Substitutions in a helical minibinder against a Bacillaceae DUF4178 protein

The starting design was a 76-residue minibinder with two helices, the first of which laid a row of lysines and arginines against an acidic surface of the target, a DUF4178 domain-containing protein from Bacillaceae. The structures and binding outcomes described here are all computer predictions, and none was measured.

Target sequence: MSLFSRIFKKKEKEIEEVKERNFFNIRIDDIVTYDLEDYQVSGKLIYKDGGYEWLAYQLVGATETIWLSVEMDDELELAIYKSSKEKLTQPIPNKVTINKTEYILEEKGTATVQGEGRGKNVHGQEVKYFDFVNQSEDQFLSVEVWGSEVEVSEGHEIEGYEIKVIAAS

Starting design: NNSSSSSSSEIEKLEKRAKKLKREKKKYLRQMRKVEKMMDAEGNSPVLEAELAILEKEYFKVRKKYMAVKEELAQQ

Computed backbone of the complex, before any changes:
């Protein structure tokens, strides 16, 4: 068992039964404030690919829906994604250009998904994921293949201080 | 005056170094993840174990440099 597998296993214990929200225990109906806008959490997805796990929260605001991606590898990694109007078909290429931004494939794989709230639509399914970055590695492209459906989102890394979680309860 | 901007320039230089080190660190993590997936799919082998060990060593070397830069920035 590798060092990374041991690190990930230790983190599992810290999520349960907290009095205060953190990025791993956000619940449906909680409020997330980002970029001066309030969003209600409408869905939660838990992706698993072997020993690797990450979360995505569907955030519904007054004018748009965005996603908060949460991953803990050696440190907390947060990202905000928004759906792209770009249409891709299979097979997913190793390079994608959207609005003059060139994205290069960095990682791909297959994950099983557990879903809550609106995420129940994909609970128990497998997804093929393709994670791309631009040249400066500050813009992300996420491509997910759900059976025959291809979903494309663009995102960027954020810091923890850029969001605030307010528990619904 | 050439010296009047050195502390601001120093902070900017440290921030760029931290960002570069963070990217390098993440690349080693991704490579290690890829090797671990191969080990899970194909079984362990001396070649894969040696590759993982090399990547772990490089990862910790970069992480040490990254944490040192982050600590210096926190003192600014």
């Amino acid at each position: 068992m590798s060092l990374f597998s041991r690190i990930f296993k230790k983190k599992e214990k810290e999520i349960e039964e907290v009095k205060e929200r953190n990025f791993f225990n956000i619940r449906i109906d909680d409020i997330v404030t980002y970029d001066l806008e309030d969003y209600q959490v409408s869905g939660k997805l838990i992706y698993k690919d072997g020993g690797y796990e990450w979360l995505a929260y569907q955030l519904v605001g007054a004018t748009e829906t965005i996603w908060l991606s949460v991953e803990m590898d050696d440190e907390l990694e947060l990202a905000i994604y928004k759906s792209s109007k770009e249409k891709l078909t299979q097979p997913i290429p190793n390079k994608v250009t959207i609005n003059k931004t060139e994205y290069i494939l960095e990682e791909k794989g297959t994950a099983t998904v557990q879903g809550e709230g609106r995420g129940k639509n994909v609970h128990g399914q497998e997804v093929k994921y393709f994670d791309f970055v631009n040249q400066s590695e500050d813009q992300f492209l996420s491509v997910e293949v759900w059976g025959s459906e291809v979903e494309v989102s663009e995102g960027h890394e954020i810091e923890g201080y850029e969001i605030k979680v307010i528990a619904a309860s | 005056n050439n010296s009047s901007s050195s502390s601001s320039s120093e902070i900017e230089k440290l921030e760029k170094r931290a960002k570069k080190l963070k990217r390098e660190k993440k690349k080693y993590l991704r490579q290690m993840r890829k090797v671990e997936k191969m080990m899970d799919a194909e079984g362990n082998s001396p070649v894969l174990e040696a590759e993982l060990a090399i990547l772990e060593k490089e990862y910790f070397k970069v992480r040490k440099k990254y944490m040192a830069v982050k600590e210096e920035l926190a003192q600014q």

Salt bridges dominated the modelled interface. On helix 1, binder K22 and K26 paired with target E157, K25 with target D74 and E75, and K27 with target E137. Further along, binder R30, R33 and K37 reached target E106, E107 and D49, respectively. Binder L29 and M32 made a small hydrophobic patch with target F4. Helix 2 contributed less, with Y59 against target D74 and F60 against target L3. Each candidate was made from the best design up to that point, the parent sequence, and compared with it.

1. K27R replaced a helix 1 lysine that formed a salt bridge with target E137. The substitution was predicted to be tolerated, with no real gain or loss, and the parent sequence stayed as it was. Arginine made the same salt bridge and added nothing, so in this setting the two positive side chains appeared interchangeable.

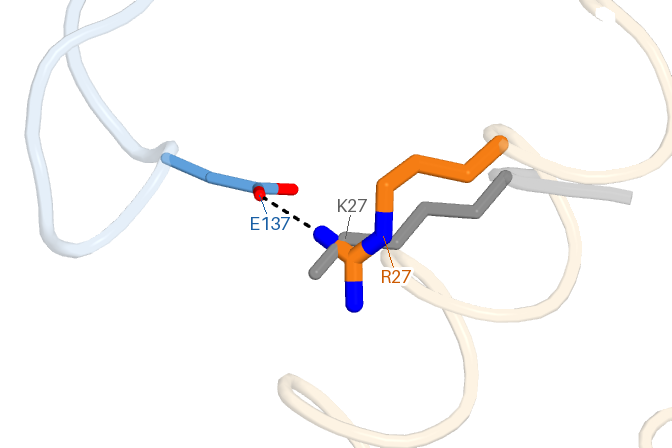
K27R beside target E137, with the old side chain in gray, the new one in orange and target residues in blue. In every panel, a dashed line is a polar contact in that particular model; only those that persist from model to model count as bonds in the text.

2. V47A shortened a helix 2 valine that had no steady contact with the target. Predicted binding was essentially unchanged, and the candidate was not kept. Alanine made no contact either. Binder F60 came away from target L3 without evident cost, which suggested that this hydrophobic contact mattered little.

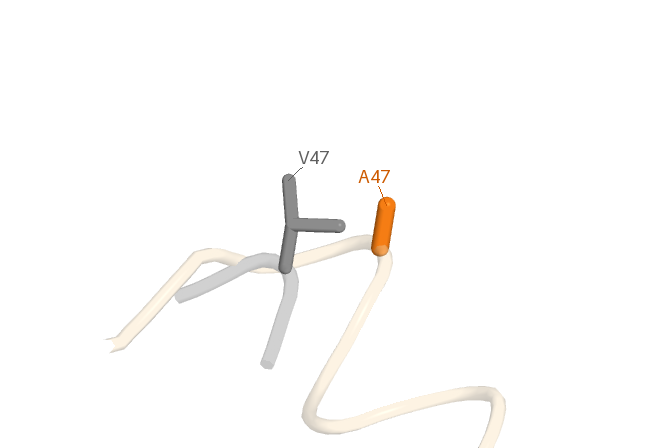
V47A, with no target residue near enough to be drawn.

3. K26P/R33F/F60Y altered both helices. K26 had paired with target E77 and E157, R33 had rested on target Y52 while pairing with target E71 and E107, and F60 had touched target L3. The combination was predicted to be damaging and was dropped. The candidate could not be placed reliably on the target. Proline tends to break a helix, and phenylalanine cannot replace arginine's salt bridges, but the loss could not be assigned to any one substitution.

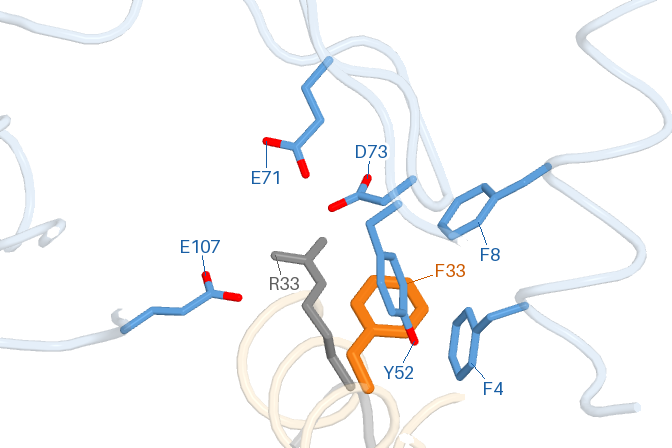
R33F, laid onto the parent's pose, among target F4, F8, Y52, E71, D73 and E107.

4. K25Y/K37H/Y66N replaced two lysines on helix 1 and a tyrosine on helix 2. K25 had bridged target D74 and E75, K37 had paired with target D49 and hydrogen-bonded to target Y129, and Y66 had only grazed target E75. This set was predicted to be damaging, so the parent sequence stood. No dependable binding arrangement emerged. Removing two positive charges that faced carboxylates was a plausible cause, although the three effects could not be separated.

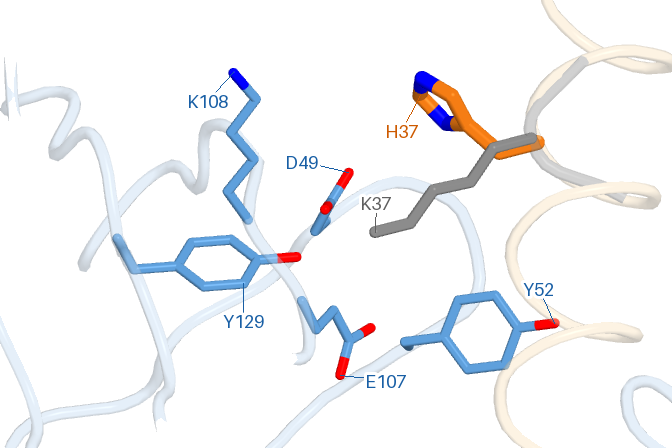
K37H, laid onto the parent's pose, near target D49, Y52, E107, K108 and Y129.

5. K37R changed only the lysine that met target D49 and Y129. The prediction was neutral, and the parent sequence was retained. Arginine kept the salt bridge to target D49 and added one to target E107, while the hydrogen bond to target Y129 disappeared, as did the contact of binder F60 with target L3. With the charge preserved, this looked like an even exchange of polar contacts.

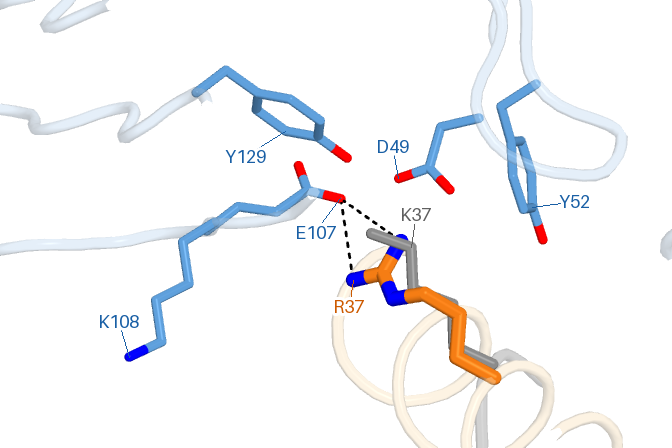
K37R with target D49, Y52, E107, K108 and Y129.

6. K22G removed the helix 1 side chain that paired with target E157. It was predicted to be tolerated but offered no advantage and was not adopted. Glycine made no steady contact, binder L29 traded target F4 for target D73, and binder F60 left target L3. The salt bridge from position 22 seemed dispensable, perhaps because binder K26 also reached target E157.

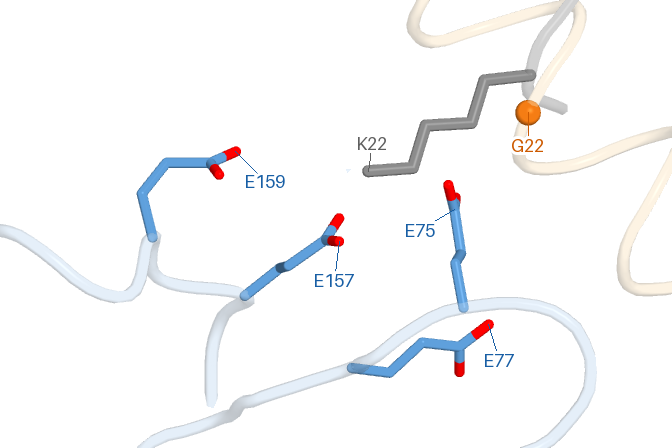
K22G near target E75, E77, E157 and E159.

7. K26M put an uncharged chain of similar length in place of the lysine that lay against target E77 and paired with both it and target E157. Little changed in predicted binding, and the parent sequence remained. Methionine packed against target D73 and E77, while binder K22 picked up a salt bridge to target E77. The binder's contacts with target F4 through L29, and with target L3 through F60, lapsed. A flexible side chain could apparently fill this space while a neighbour supplied the charge.

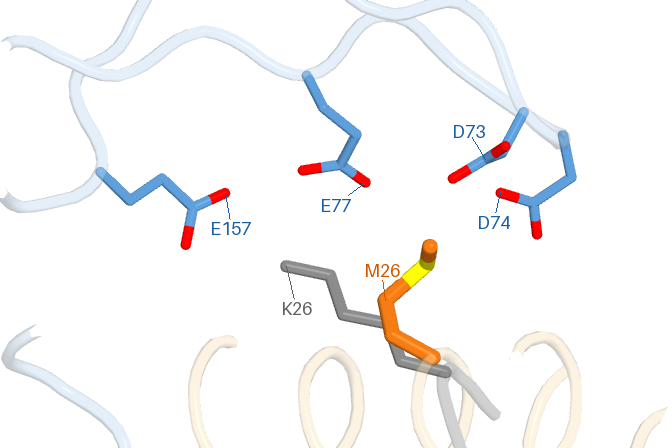
K26M with target D73, D74, E77 and E157.

8. K25I/E36Q/E56K combined three substitutions. K25 had bridged target D74 and E75, E36 had hydrogen-bonded to target S2 and Y52, and E56, on helix 2, had brushed target S2 and L3. Together they were predicted to be tolerated, leaving the candidate level with the parent sequence, which was kept. I25 packed against target D74, whereas Q36 and K56 made no steady contacts. Several nearby contacts rearranged, and binder R63 gained a salt bridge to target D74. That bridge, or the removal of two negative charges from the binder, may have offset the loss of the lysine.

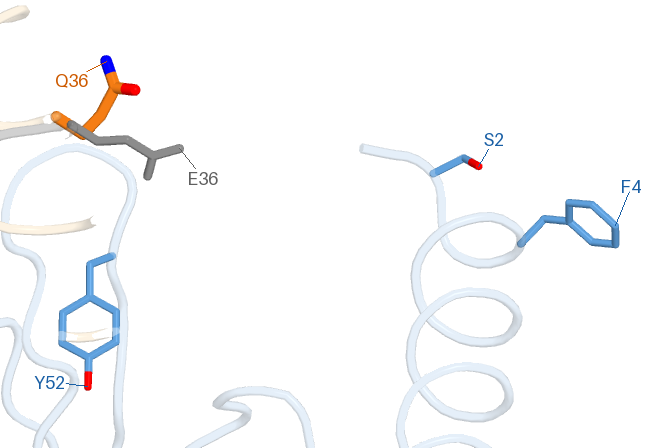
E36Q beside target S2, F4 and Y52.

9. K25A cut the lysine between target D74 and E75 back to a methyl group, with no other change. This was predicted to be severely damaging, and the candidate was discarded. The binder no longer had a well-defined placement. Alanine offered neither lysine's charge nor the packing that isoleucine had provided in candidate 8, which suggested that the hold on this acidic loop was important and could not be given up without compensation.

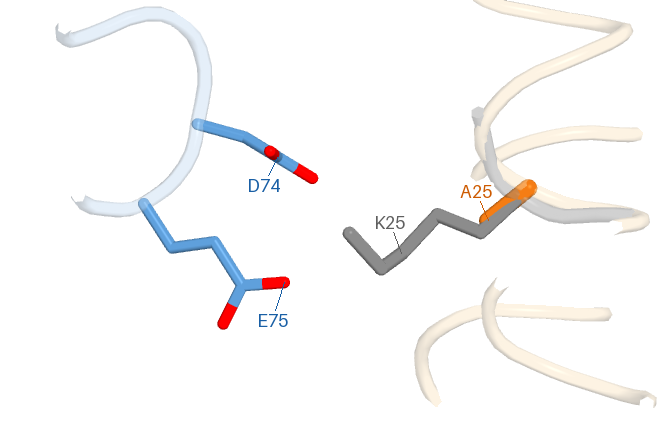
K25A, laid onto the parent's pose, opposite target D74 and E75.

10. L29H/R30Y/I54T changed two neighbours in helix 1 and one residue in helix 2. L29 had packed against target F4 and D74, R30 had lain against target E106 and paired with it, and I54 had no steady target contact. The combination was predicted to be advantageous and became the parent sequence. The binder shifted on the target, with H29 hydrogen-bonding to target D73, Y30 lying against target E106 and E107, and T54 still out of contact. Binder R23 now paired with target E106, and binder R63 with target D74. In exchange, target E75, E157 and D74 lost their polar links to binder K25, K26 and Y59, respectively. Histidine may have suited the acidic loop better than leucine, and tyrosine offered a broad packing surface, but this candidate alone could not apportion the credit.

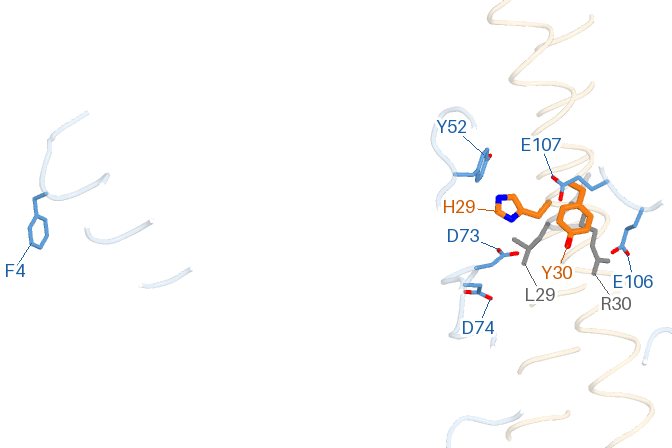
L29H and R30Y with target F4, Y52, D73, D74, E106 and E107.

11. K22R replaced a lysine that, in the new pose, paired with target E75 and E157 and lay against target E77. The substitution was predicted to be tolerated without benefit, and it was not carried forward. Arginine kept both salt bridges but not the packing. Taken with the earlier glycine, this marked position 22 as permissive.

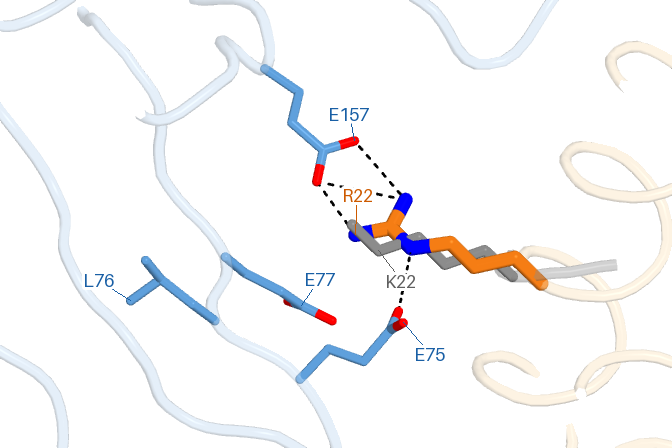
K22R near target E75, L76, E77 and E157.

12. K25I was now made alone, at a lysine whose remaining salt bridge was to target D74. It was predicted to be damaging and was set aside. Isoleucine only skimmed target D74, and the binder moved. Binder K26 gained a salt bridge to target D73 and Y59 regained its hydrogen bond to target D74, but R23 and K27 both lost target E137, and Y30 came off target E106. The lysine probably helped hold the helix in register. The tolerance seen in candidate 8 may have depended on the accompanying substitutions or on the earlier pose.

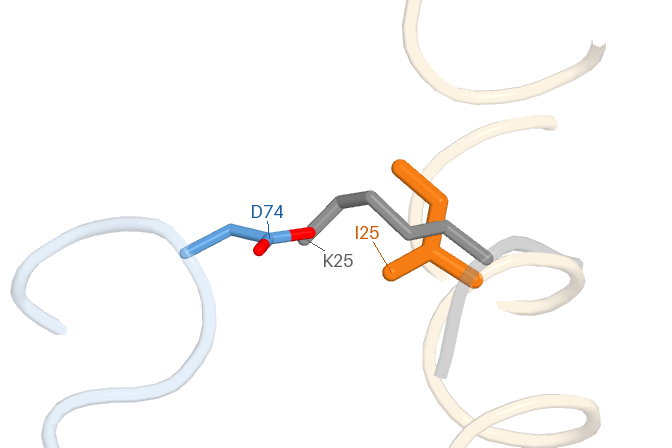
K25I beside target D74, with the old binder laid onto the new pose.

13. Y30R restored the original arginine in place of the tyrosine lying against target E106 and E107. The reversion was predicted to be damaging, and Y30 stayed. Arginine did find partners, pairing with target E71 and D131, hydrogen-bonding to target Y52 and packing against target Y52 and E107. However, it left target E106, and binder R23 lost its salt bridge to target E137. This comparison isolated tyrosine as the favoured residue in this background, possibly because its ring seated the helix better. Extra salt bridges did not guarantee a better prediction.

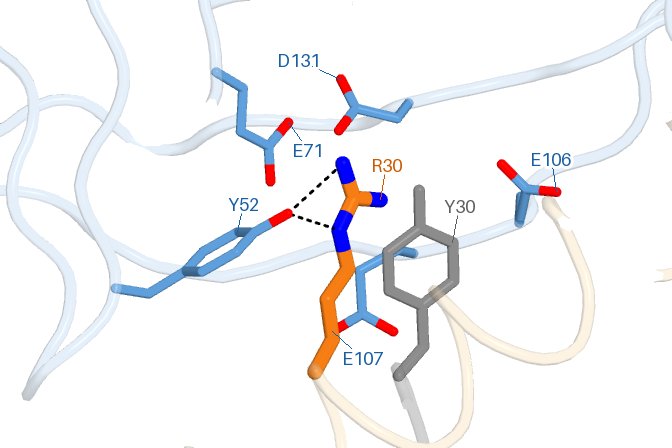
Y30R among target Y52, E71, E106, E107 and D131.

14. K26Y introduced an aromatic ring at the lysine that lay against target E77 and paired with it. The candidate was predicted to be damaging relative to the parent sequence and was dropped. Tyrosine made only glancing contact with target D73, and a new hydrogen bond from binder Y30 to the backbone of target K108 did not make up the difference. Since methionine had been tolerated earlier, charge was probably not the whole explanation. The rigid ring had also given up the packing on target E77 that both flexible chains maintained.

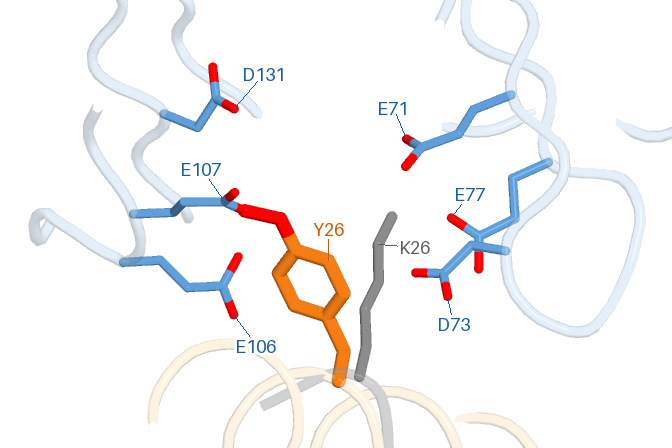
K26Y with target E71, D73, E77, E106, E107 and D131.

15. K27R was made again, now in the L29H/R30Y/I54T background, where the lysine still paired with target E137. Here it was predicted to be advantageous, and it joined the parent sequence. Arginine kept target E137 while also packing against and pairing with target E106. Binder R23 exchanged its salt bridge to target E137 for packing on target F140, K26 reached target D73, and Y30 left target E106 and hydrogen-bonded to the backbone of target K108. The shifted pose had presumably brought both glutamates within reach of the broad guanidinium group, which would explain the difference from candidate 1.

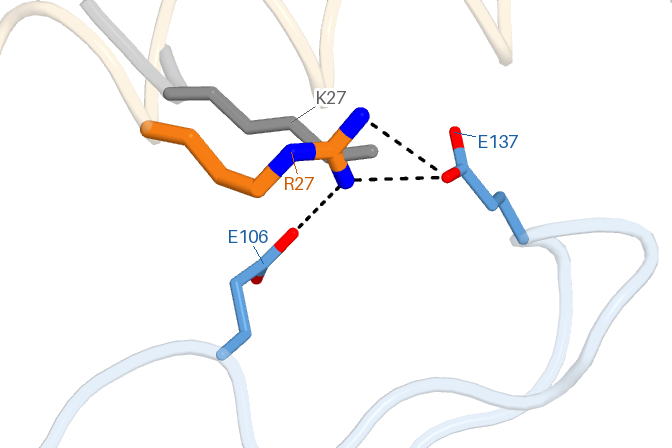
K27R between target E106 and E137.

16. K19I replaced a lysine, earlier in helix 1, that lay against target D138 without forming a salt bridge. The prediction showed it to be advantageous, so it was carried forward. Isoleucine packed against both target E137 and D138. The lysine had apparently served mainly as a packing surface, and a compact, branched side chain may have fitted this loop better despite the acidic surroundings.

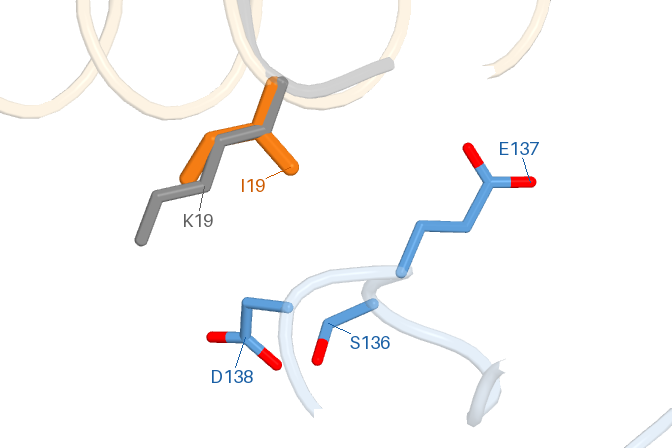
K19I against target S136, E137 and D138.

17. K70Y replaced the helix 2 lysine that paired with target E75. This substitution was predicted to be strongly damaging, and the parent sequence was retained. Tyrosine made no steady contact. Binder K25 took up target E75 and H29 and Y30 gained some packing, but K22 lost its hold on target E77 and Y30 lost its backbone hydrogen bond. K70 probably fastened helix 2 to the acidic loop, with consequences for how helix 1 sat.

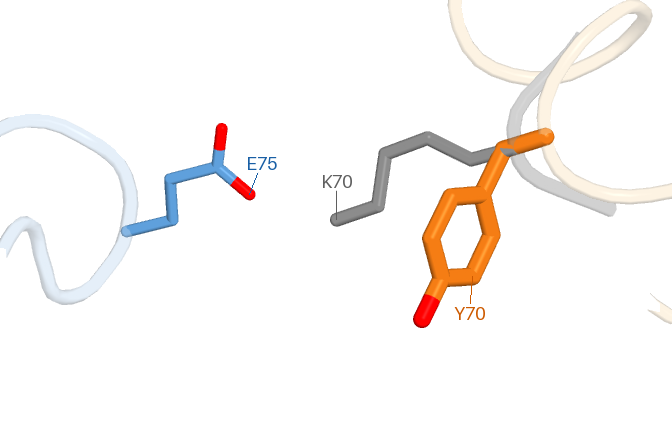
K70Y opposite target E75.

The best design overall was candidate 16, which carried K19I/K27R/L29H/R30Y/I54T. It had a confidently modelled interface and was predicted to bind far better than the starting design.

Final design: NNSSSSSSSEIEKLEKRAIKLKREKKRYHYQMRKVEKMMDAEGNSPVLEAELATLEKEYFKVRKKYMAVKEELAQQ

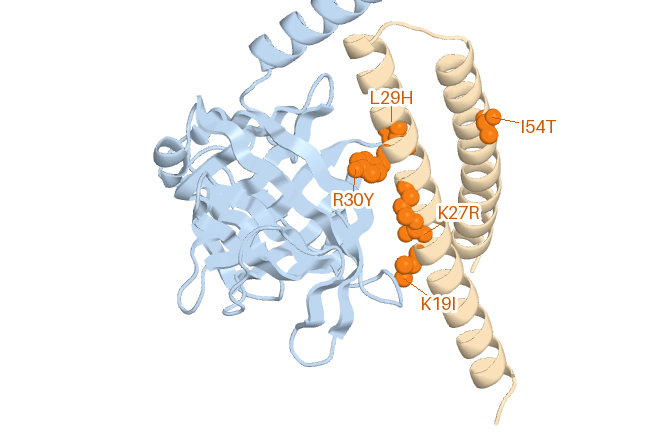
The whole final complex, with the target in pale blue, the binder in pale orange and the side chains that differ from the start as orange spheres.

For this target, the predictions favoured a positively charged helix laid across the acidic strands and loops, supported by a second helix at the target's D73 to E75 loop. The clearest charge requirements were binder K25, facing target D74, and binder K70, facing target E75. Arginine was preferred at position 27 once it could span target E106 and E137. Position 26 suited a long, flexible chain against target E77, while positions 22 and 37 accepted either lysine or arginine. Binder R23, H29, R33 and R63 also carried the modelled interface, meeting target E106, D73, E107 and D74, respectively, although none was tested alone.

Two positions favoured packing over charge, with isoleucine at 19 against target E137 and D138, and tyrosine at 30 against target E107 and the K108 backbone. The hydrophobic contacts with target L3 and F4 appeared expendable. The predictions argued against removing the charge at 25 without compensation, placing tyrosine at 26 or 70, and returning to arginine at 30 in the shifted pose. Proline within helix 1 remained a risk on general structural grounds.